Student: The target is a bacterial KANL3/Tex30 alpha/beta hydrolase-like domain-containing protein, with this sequence: MTSQAQAASPFPGVRGLVFLGFPLHPAGRPSDERGKHLFEVKIPMLFLQGTRDDLANQQLLKALCERIGGCAALKLFQDADHSFHVPARTGRKDAEVRVELLDALADWIHVAISGNRVQTG

The starting binder is a nanobody, numbered sequentially along its chain: QVQLVESGGGLVQPGGSLRLSCAASGFTFSDYSMNWYRQVPGQGLEWVTSIATDGGTKYADSVKGRFTVSRDNPKSTVSLQMNSLKPEDTGVYYCMAQTLSYYANFHWGQGTQVTVSS

Predicted starting complex, target first:
Amino acid sequence: MTSQAQAASPFPGVRGLVFLGFPLHPAGRPSDERGKHLFEVKIPMLFLQGTRDDLANQQLLKALCERIGGCAALKLFQDADHSFHVPARTGRKDAEVRVELLDALADWIHVAISGNRVQTG
Amino acid sequence: QVQLVESGGGLVQPGGSLRLSCAASGFTFSDYSMNWYRQVPGQGLEWVTSIATDGGTKYADSVKGRFTVSRDNPKSTVSLQMNSLKPEDTGVYYCMAQTLSYYANFHWGQGTQVTVSS
């Protein structure tokens, strides 16, 4: 999975959509038009997005997730671009960003999709 | 370390009221919007309400007019007043903190059971 929605659940026993770098608009042409269909989605959505992603103006993406509300969770990855690459000057490695991505996904799934695993005690 | 702890759940008759509370620690509470979700048997997780950092509120259609969310930043708490409760409000209620700042992130609470039954 990359930036496109997976309408069927990508996880066993769970329904949800994960966006790794949602392509909200073309580079240089900020717009939220591509996000309008997401208001019809009634299953959980997780947005994992780099702050340097040219395909998603950060303000527009945040506003979109705010308007969608509780079906959407957003985590931003500082200095990561659309491919989750970070500049060397940051001192971070792409592999570290990938670990952060997997951790964020696990945290979100743990509660939002599989409540029995976390909250029955 | 981040903690969100819900309380105030219980058994209540239809038409009754409950007040849920969520105590937060380990992060700058005023930077986070606060959300209530519920895990409804047979329907999965659904969003109930949100309260923004500036106090603005939003509600799911199913709870508008019956539920009121509020926050107390000095006490790092968010509350949910639930009135005119119905059997379909039964579920586990979760507090969720989300920031949309530079490092947008989210944290989940442990959940508290609400049962609306005759």

Tutor: All the structures and binding outcomes here are computed, and none comes from an experiment.

Student: The first step makes the CDR3 replacements Y102→H, A104→R, N105→Y and F106→Y. If built, would this variant beat the starting design, our template?

Tutor: Probably not; it is predicted to fall short. In the template, binder A104 pairs backbone to backbone with target L76, binder N105 hydrogen-bonds to target K75, and binder F106 rests on target L46, A73 and W108. Binder Y102 only grazes the surface. The variant has no reliable placement, and no single replacement can be blamed.

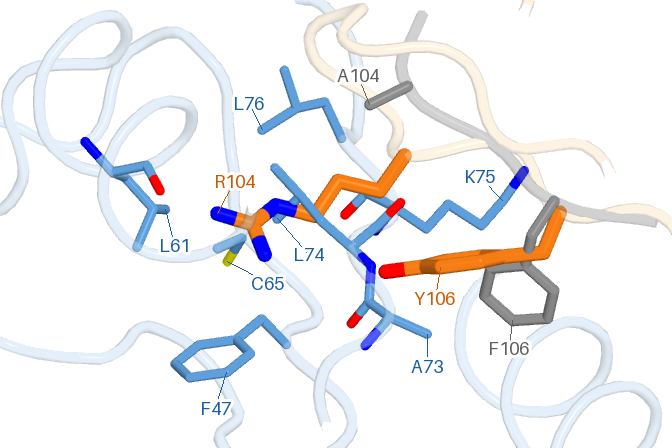
F106→Y and A104→R are overlaid on the earlier pose near target A73, L74, K75 and L76, with old side chains gray, new ones orange and target residues blue. The close-ups each come from a single predicted structure, whose polar contacts are dashed; the description keeps to bonds found in a majority of the models.

Student: Should the combination Q98→N, Y102→P, A104→S and N105→E be avoided?

Tutor: Yes, predicted binding drops. Binder Q98 lies against target A73 and hydrogen-bonds to the backbone of target L74. A shorter asparagine might not reach, and proline could constrain the loop, but the variant's pose is too uncertain to tell.

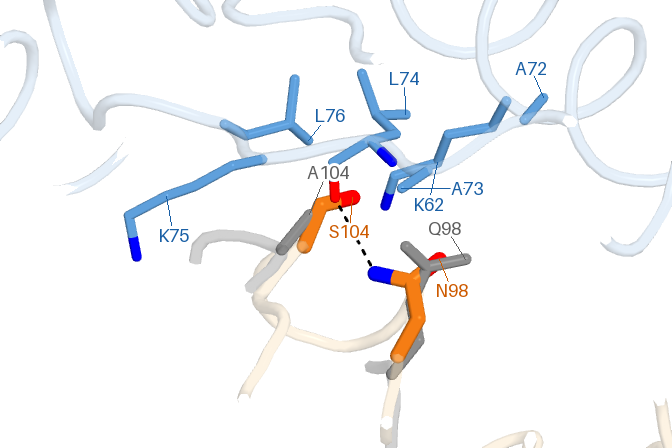
A104→S and Q98→N are shown with target K62 and A72 through L76.

Student: If the binder carried F106→W alone, would it bind more strongly?

Tutor: No, it is expected to weaken, and no dependable pose emerges. The phenylalanine sits on a hydrophobic patch formed by target L46, A73 and W108. Tryptophan is also aromatic, but may be too bulky there.

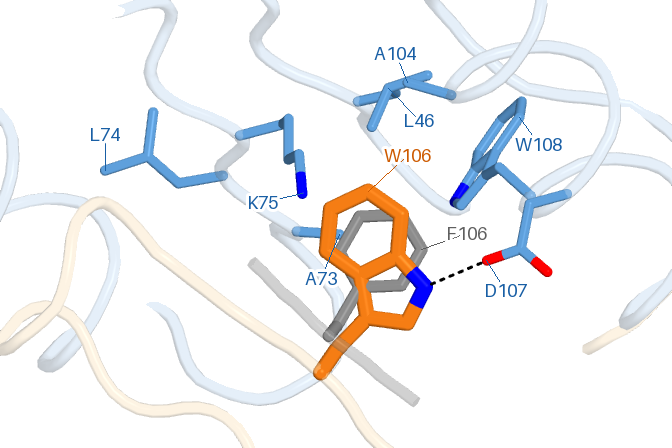
F106→W is shown near target L46, A73, K75 and W108.

Student: Would an F106→R variant outdo the template?

Tutor: Probably not; it comes out behind, with no settled position on the target. Arginine would bring a positive charge to that nonpolar patch, close to target K75, which is plausibly a poor match.

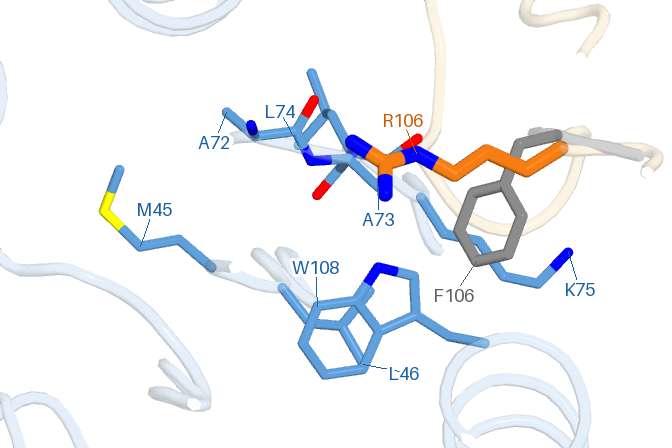
F106→R is laid onto the earlier pose beside target L46, A73, K75 and W108.

Student: Is L100→I something to avoid?

Tutor: Not necessarily; it is predicted to be neutral. In CDR3, binder L100 lies against target K62, E66 and L74. Isoleucine keeps K62 and E66 but exchanges L74 for C65, apparently an even trade between similar hydrophobic side chains. The template keeps its leucine.

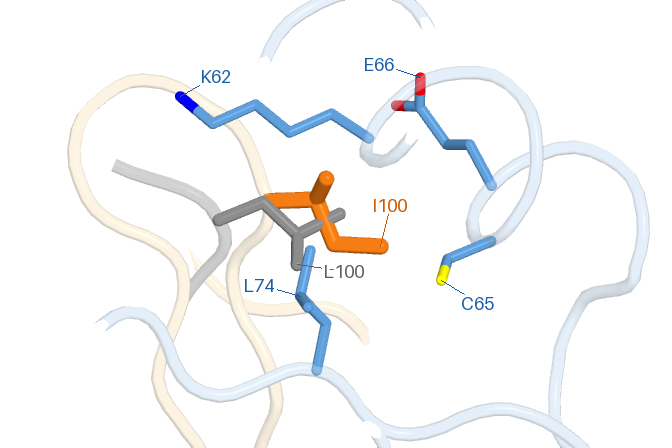
L100→I is shown with target K62, C65, E66 and L74.

Student: With S101→Y, A104→N, N105→Y and F106→Y, would binding get stronger?

Tutor: No, the prediction is weaker binding. Binder S101 only brushes target L76, but the other replacements enlarge residues lying along the target's strand from A73 to L76. Crowding is possible, though the variant cannot be placed well enough to check.

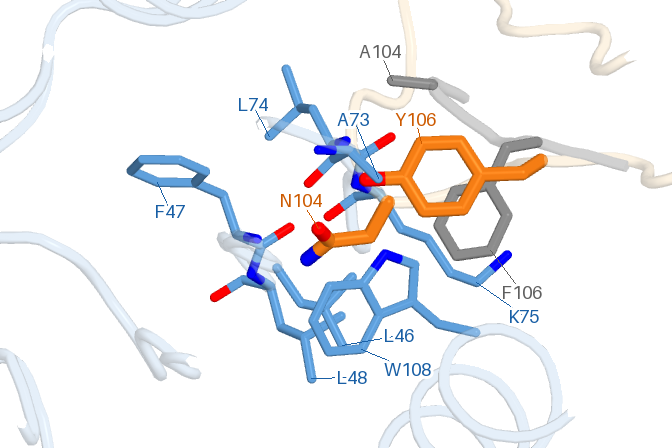
F106→Y and A104→N are overlaid on the earlier pose near target L46, A73, L74, K75 and W108.

Student: Suppose F106→N were built. Would it beat the template?

Tutor: Probably not; it is computed to do worse, and its contacts are unresolved. A small polar amide would likely be a poor substitute for the ring covering target L46, A73 and W108.

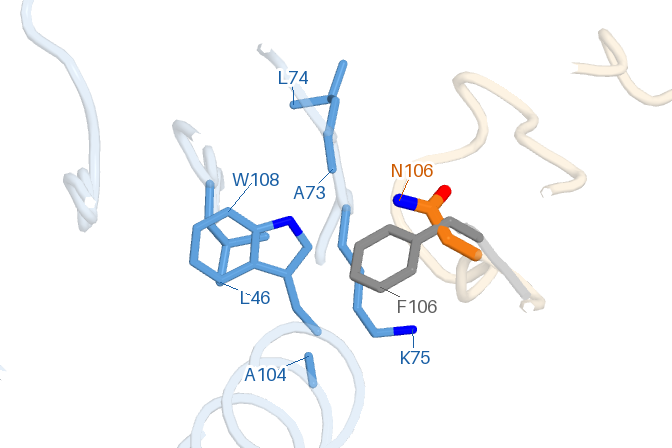
F106→N is laid onto the earlier pose near target L46, A73 and W108.

Student: Should we steer clear of K58→Q, Q98→Y, Y102→Q and N105→I together?

Tutor: Yes, modelled binding falls, and the docking becomes uncertain. Binder K58, in CDR2, only skims target R67, and binder Y102 is similarly peripheral. The other replacements remove the amides that can hydrogen-bond to target L74 and K75, a possible cost that this step cannot isolate.

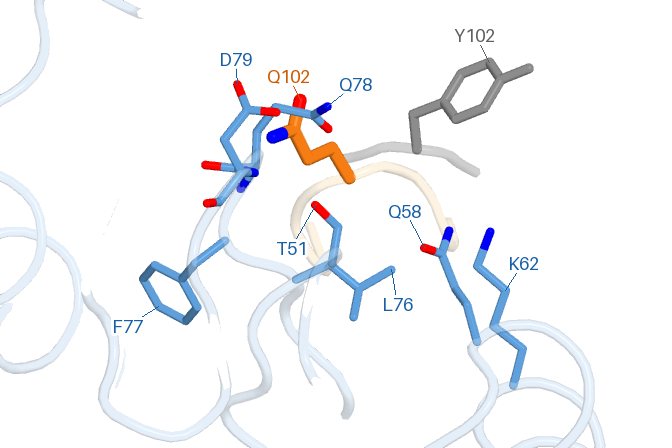
Y102→Q is overlaid on the earlier pose among target Q58, K62, L76 and Q78.

Student: Would A104→V strengthen binding?

Tutor: No, it is predicted to weaken it, leaving no trustworthy pose. The alanine nestles against target L74, K75 and L76. Where the two backbones come close enough to hydrogen-bond, even valine's branch may be too much.

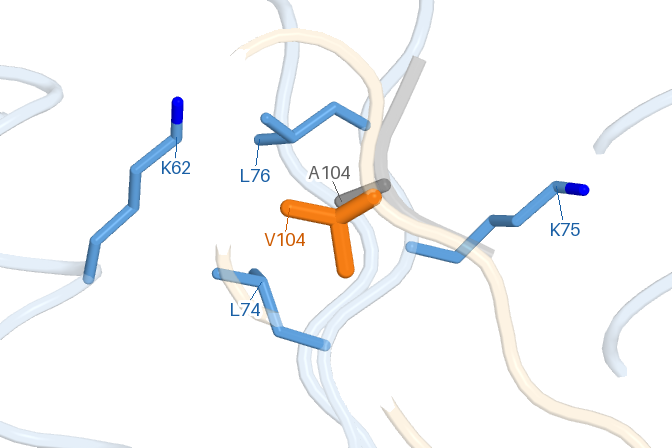
A104→V is shown with target K62, L74, K75 and L76.

Student: Would a binder with F106→M surpass the template?

Tutor: Probably not; it is expected to trail, again without a clear placement. Methionine is hydrophobic, so that property alone seems insufficient against target L46, A73 and W108. Its flexibility may count against it.

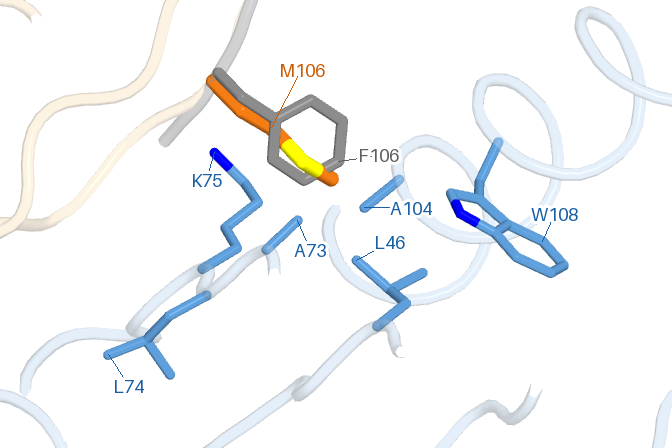
F106→M is shown beside target L46, A73, K75 and W108.

Student: Is A104→F best avoided?

Tutor: Yes, computed binding declines. The variant's contacts cannot be read with confidence, but a ring in place of a methyl group could well obstruct the backbone pairing with target L76.

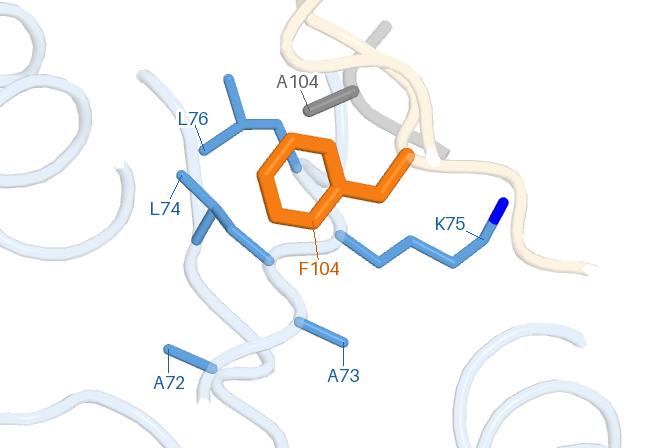
A104→F is shown along target A72 through L76.

Student: If the binder carried T99→M, Y103→N, A104→S and N105→Y, would it hold on more tightly?

Tutor: No, it is predicted to loosen. Binder T99 has no consistent contact and binder Y103 hardly reaches target L76, whereas binder A104 and N105 engage the strand directly. With all of them changed and no convincing pose, the cause stays open.

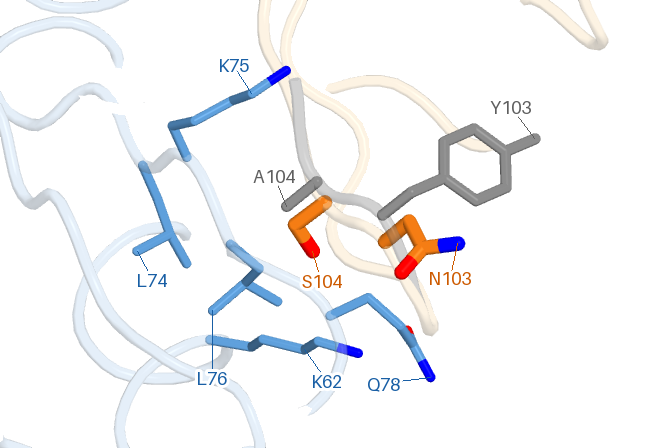
A104→S and Y103→N are shown near target L74, K75, L76 and Q78.

Student: Assuming a Y103→L variant were built, would it beat the template?

Tutor: Most likely, yes, and by a large predicted margin. Where the tyrosine only brushed target L76, leucine settles against L76 and Q78. Binder Y102 also gains hydrogen bonds to target Q78 and, through its backbone, to K62, while the binder's framework W108 meets the target's W108. A compact aliphatic side chain seems to seat the whole loop better. This variant becomes the template.

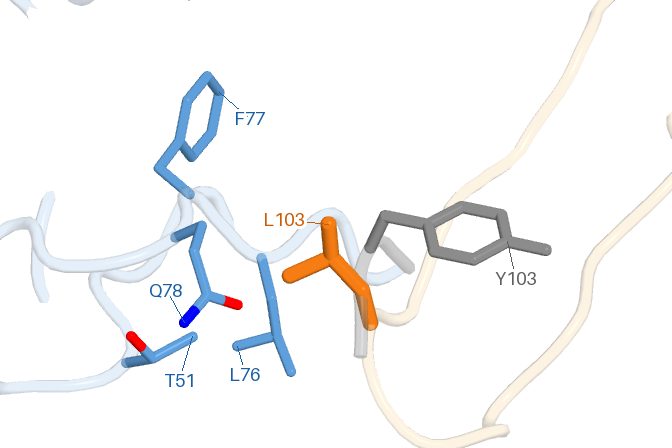
Y103→L is shown with target T51, L76, F77 and Q78.

Student: On this template, should A104→S be avoided?

Tutor: Yes, predicted binding drops. Serine keeps the alanine's packing on target L74 and L76 and its backbone bond with L76, so the contacts do not explain the loss.

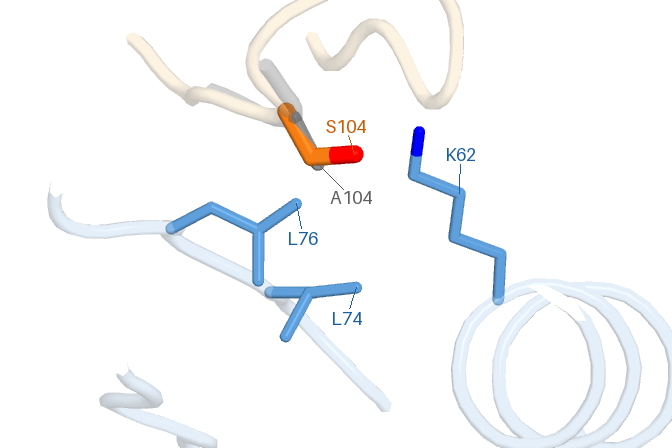
A104→S is shown beside target K62, L74 and L76.

Student: Would F106→E make binding stronger?

Tutor: No, it is expected to become far weaker, with no credible pose. In this template, binder F106 covers target L46, A73, L74 and K75. Glutamate might seem a partner for the lysine, but placing a charge on that largely nonpolar surface probably costs more than it returns.

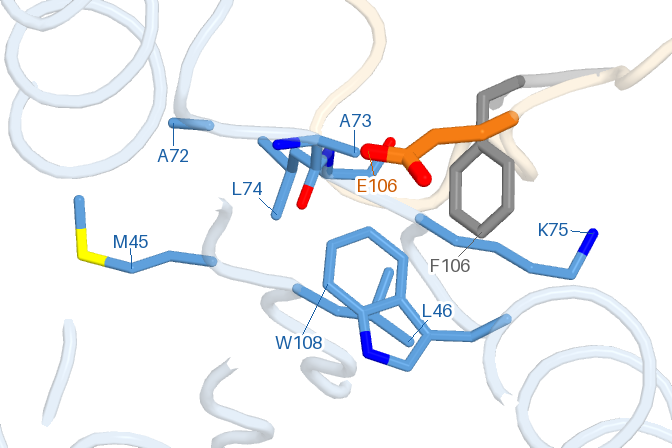
F106→E is laid onto the earlier pose near target L46, A73, L74 and K75.

Student: Would an N105→D variant do better than the template?

Tutor: Most likely, yes; the prediction improves. The asparagine hydrogen-bonds to target K75 and pairs with the backbone of target L74. Aspartate, much the same size but negatively charged, forms a salt bridge with K75 instead. The backbone bond to target K62 shifts from binder S101 to L100, while binder Q98 loses a hydrogen bond to target A72 and binder Y102 loses its bond to Q78. The charge pairing apparently outweighs those losses, and D105 joins L103 in the template.

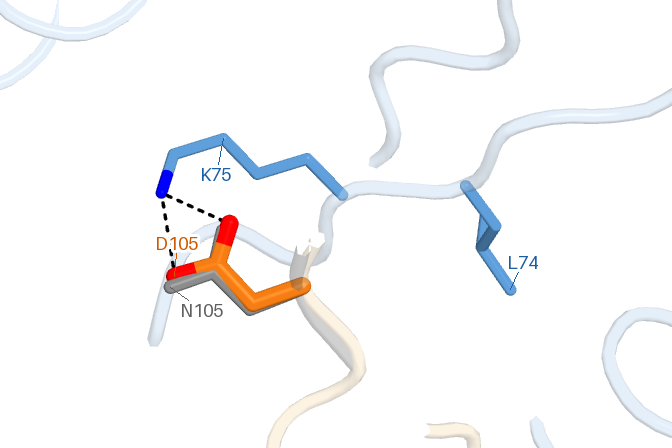
N105→D is shown with target L74 and K75.

Student: Should the set S101→L, Y102→V, A104→D and F106→H be avoided?

Tutor: Yes, modelled binding falls sharply, and the pose is no longer dependable. Binder S101 and Y102 lie by target K62, the latter bonding through its backbone. I suspect the charge introduced beside target L74 and L76, or the polar ring over L46 and A73, but neither is tested alone.

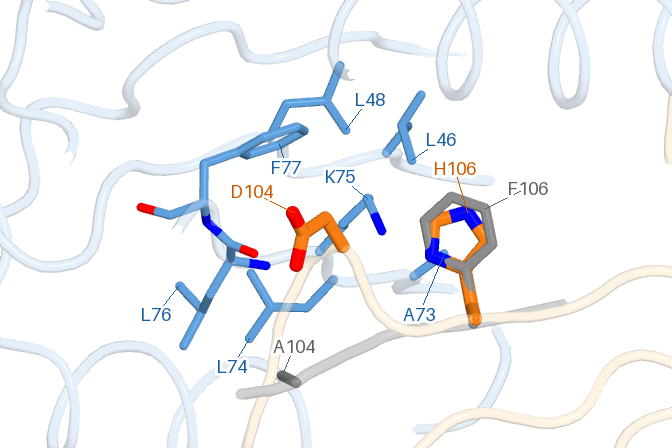
F106→H and A104→D are overlaid on the earlier pose near target L46 and A73 through F77.

Student: If the binder carried L100→F, Y102→G, A104→S and F106→I, would binding strengthen?

Tutor: Yes, it is predicted to get stronger. Binder F100 keeps the leucine's backbone bond to target K62 and its packing on E66 and L74, and now also lies against K62 and C65. Binder G102 still bonds to K62, which takes no side chain, and binder S104 preserves the alanine's contacts. Binder I106 touches only target A73, less than the phenylalanine covered, but binder L45 and W108 both gain contact with target W108.

The wider coverage at binder position 100 may help, though no replacement can claim the credit, and A104→S alone was unfavorable on an earlier template. All four are carried forward.

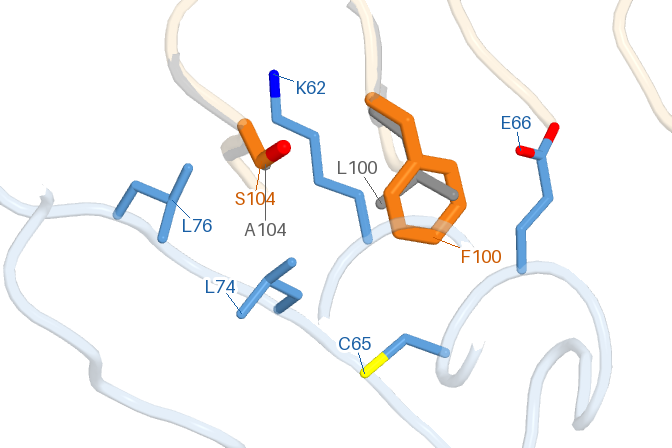
L100→F and A104→S are shown with target K62, C65, E66, L74 and L76.

Student: Assuming S104→Y were built, would it beat this template?

Tutor: Probably not; it is predicted to fall far short. Tyrosine keeps packing on target L74 and L76 and reaches K62, and binder Q98 and I106 gain contacts along the strand. But the backbone pairing with target L76 disappears, binder G102 loses its bond to K62, and binder L103 leaves L76. The ring seems to pry the loop out of position, which the added contacts do not repay.

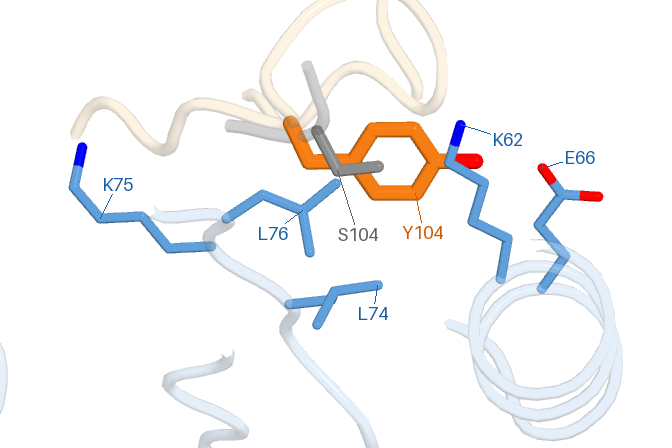
S104→Y is shown among target K62, E66, L74, K75 and L76.

Student: Which design is best overall?

Tutor: The one carrying L100→F, Y102→G, Y103→L, A104→S, N105→D and F106→I. It has a confidently modelled interface and is predicted to bind far better than the start: QVQLVESGGGLVQPGGSLRLSCAASGFTFSDYSMNWYRQVPGQGLEWVTSIATDGGTKYADSVKGRFTVSRDNPKSTVSLQMNSLKPEDTGVYYCMAQTFSGLSDIHWGQGTQVTVSS

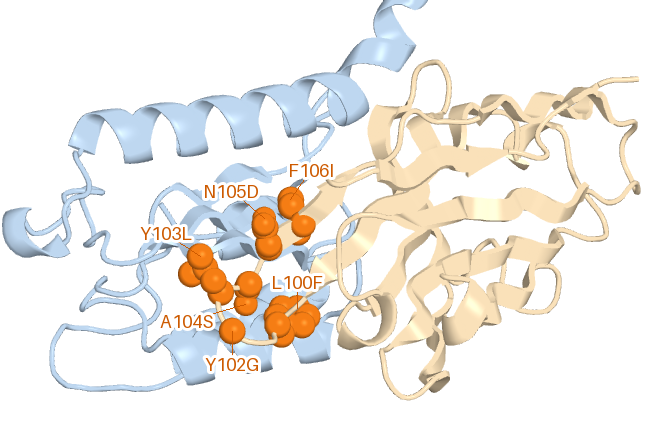
The whole final complex is shown with the target pale blue, the binder pale orange and the side chains that differ from the start as orange spheres.

Student: What does this target want from a binder?

Tutor: The predictions favor a CDR3 lying closely along the target strand from A73 to L76. Binder position 104 should be small, alanine or, in the final combination, serine, preserving the backbone pairing with target L76. Leucine at binder 103, against target L76 and Q78, and aspartate at binder 105, facing target K75, are the gains shown by single replacements.

Binder position 100 suits a hydrophobic side chain against target K62 and E66, while position 102 can bond to K62 with backbone alone. Position 106 favors phenylalanine or, in the final combination, isoleucine over target A73. Binder Q98 holds the backbone of target L74.

The framework contributes too: binder Y37 and W47 meet target G70, and binder L45, Y94 and W108 gather around target V111, although none of these is varied.

The predictions argue against anything larger than serine at binder 104, against charged or polar side chains, tryptophan or methionine at 106, and against extra packing that comes at the expense of the loop's backbone hydrogen bonds.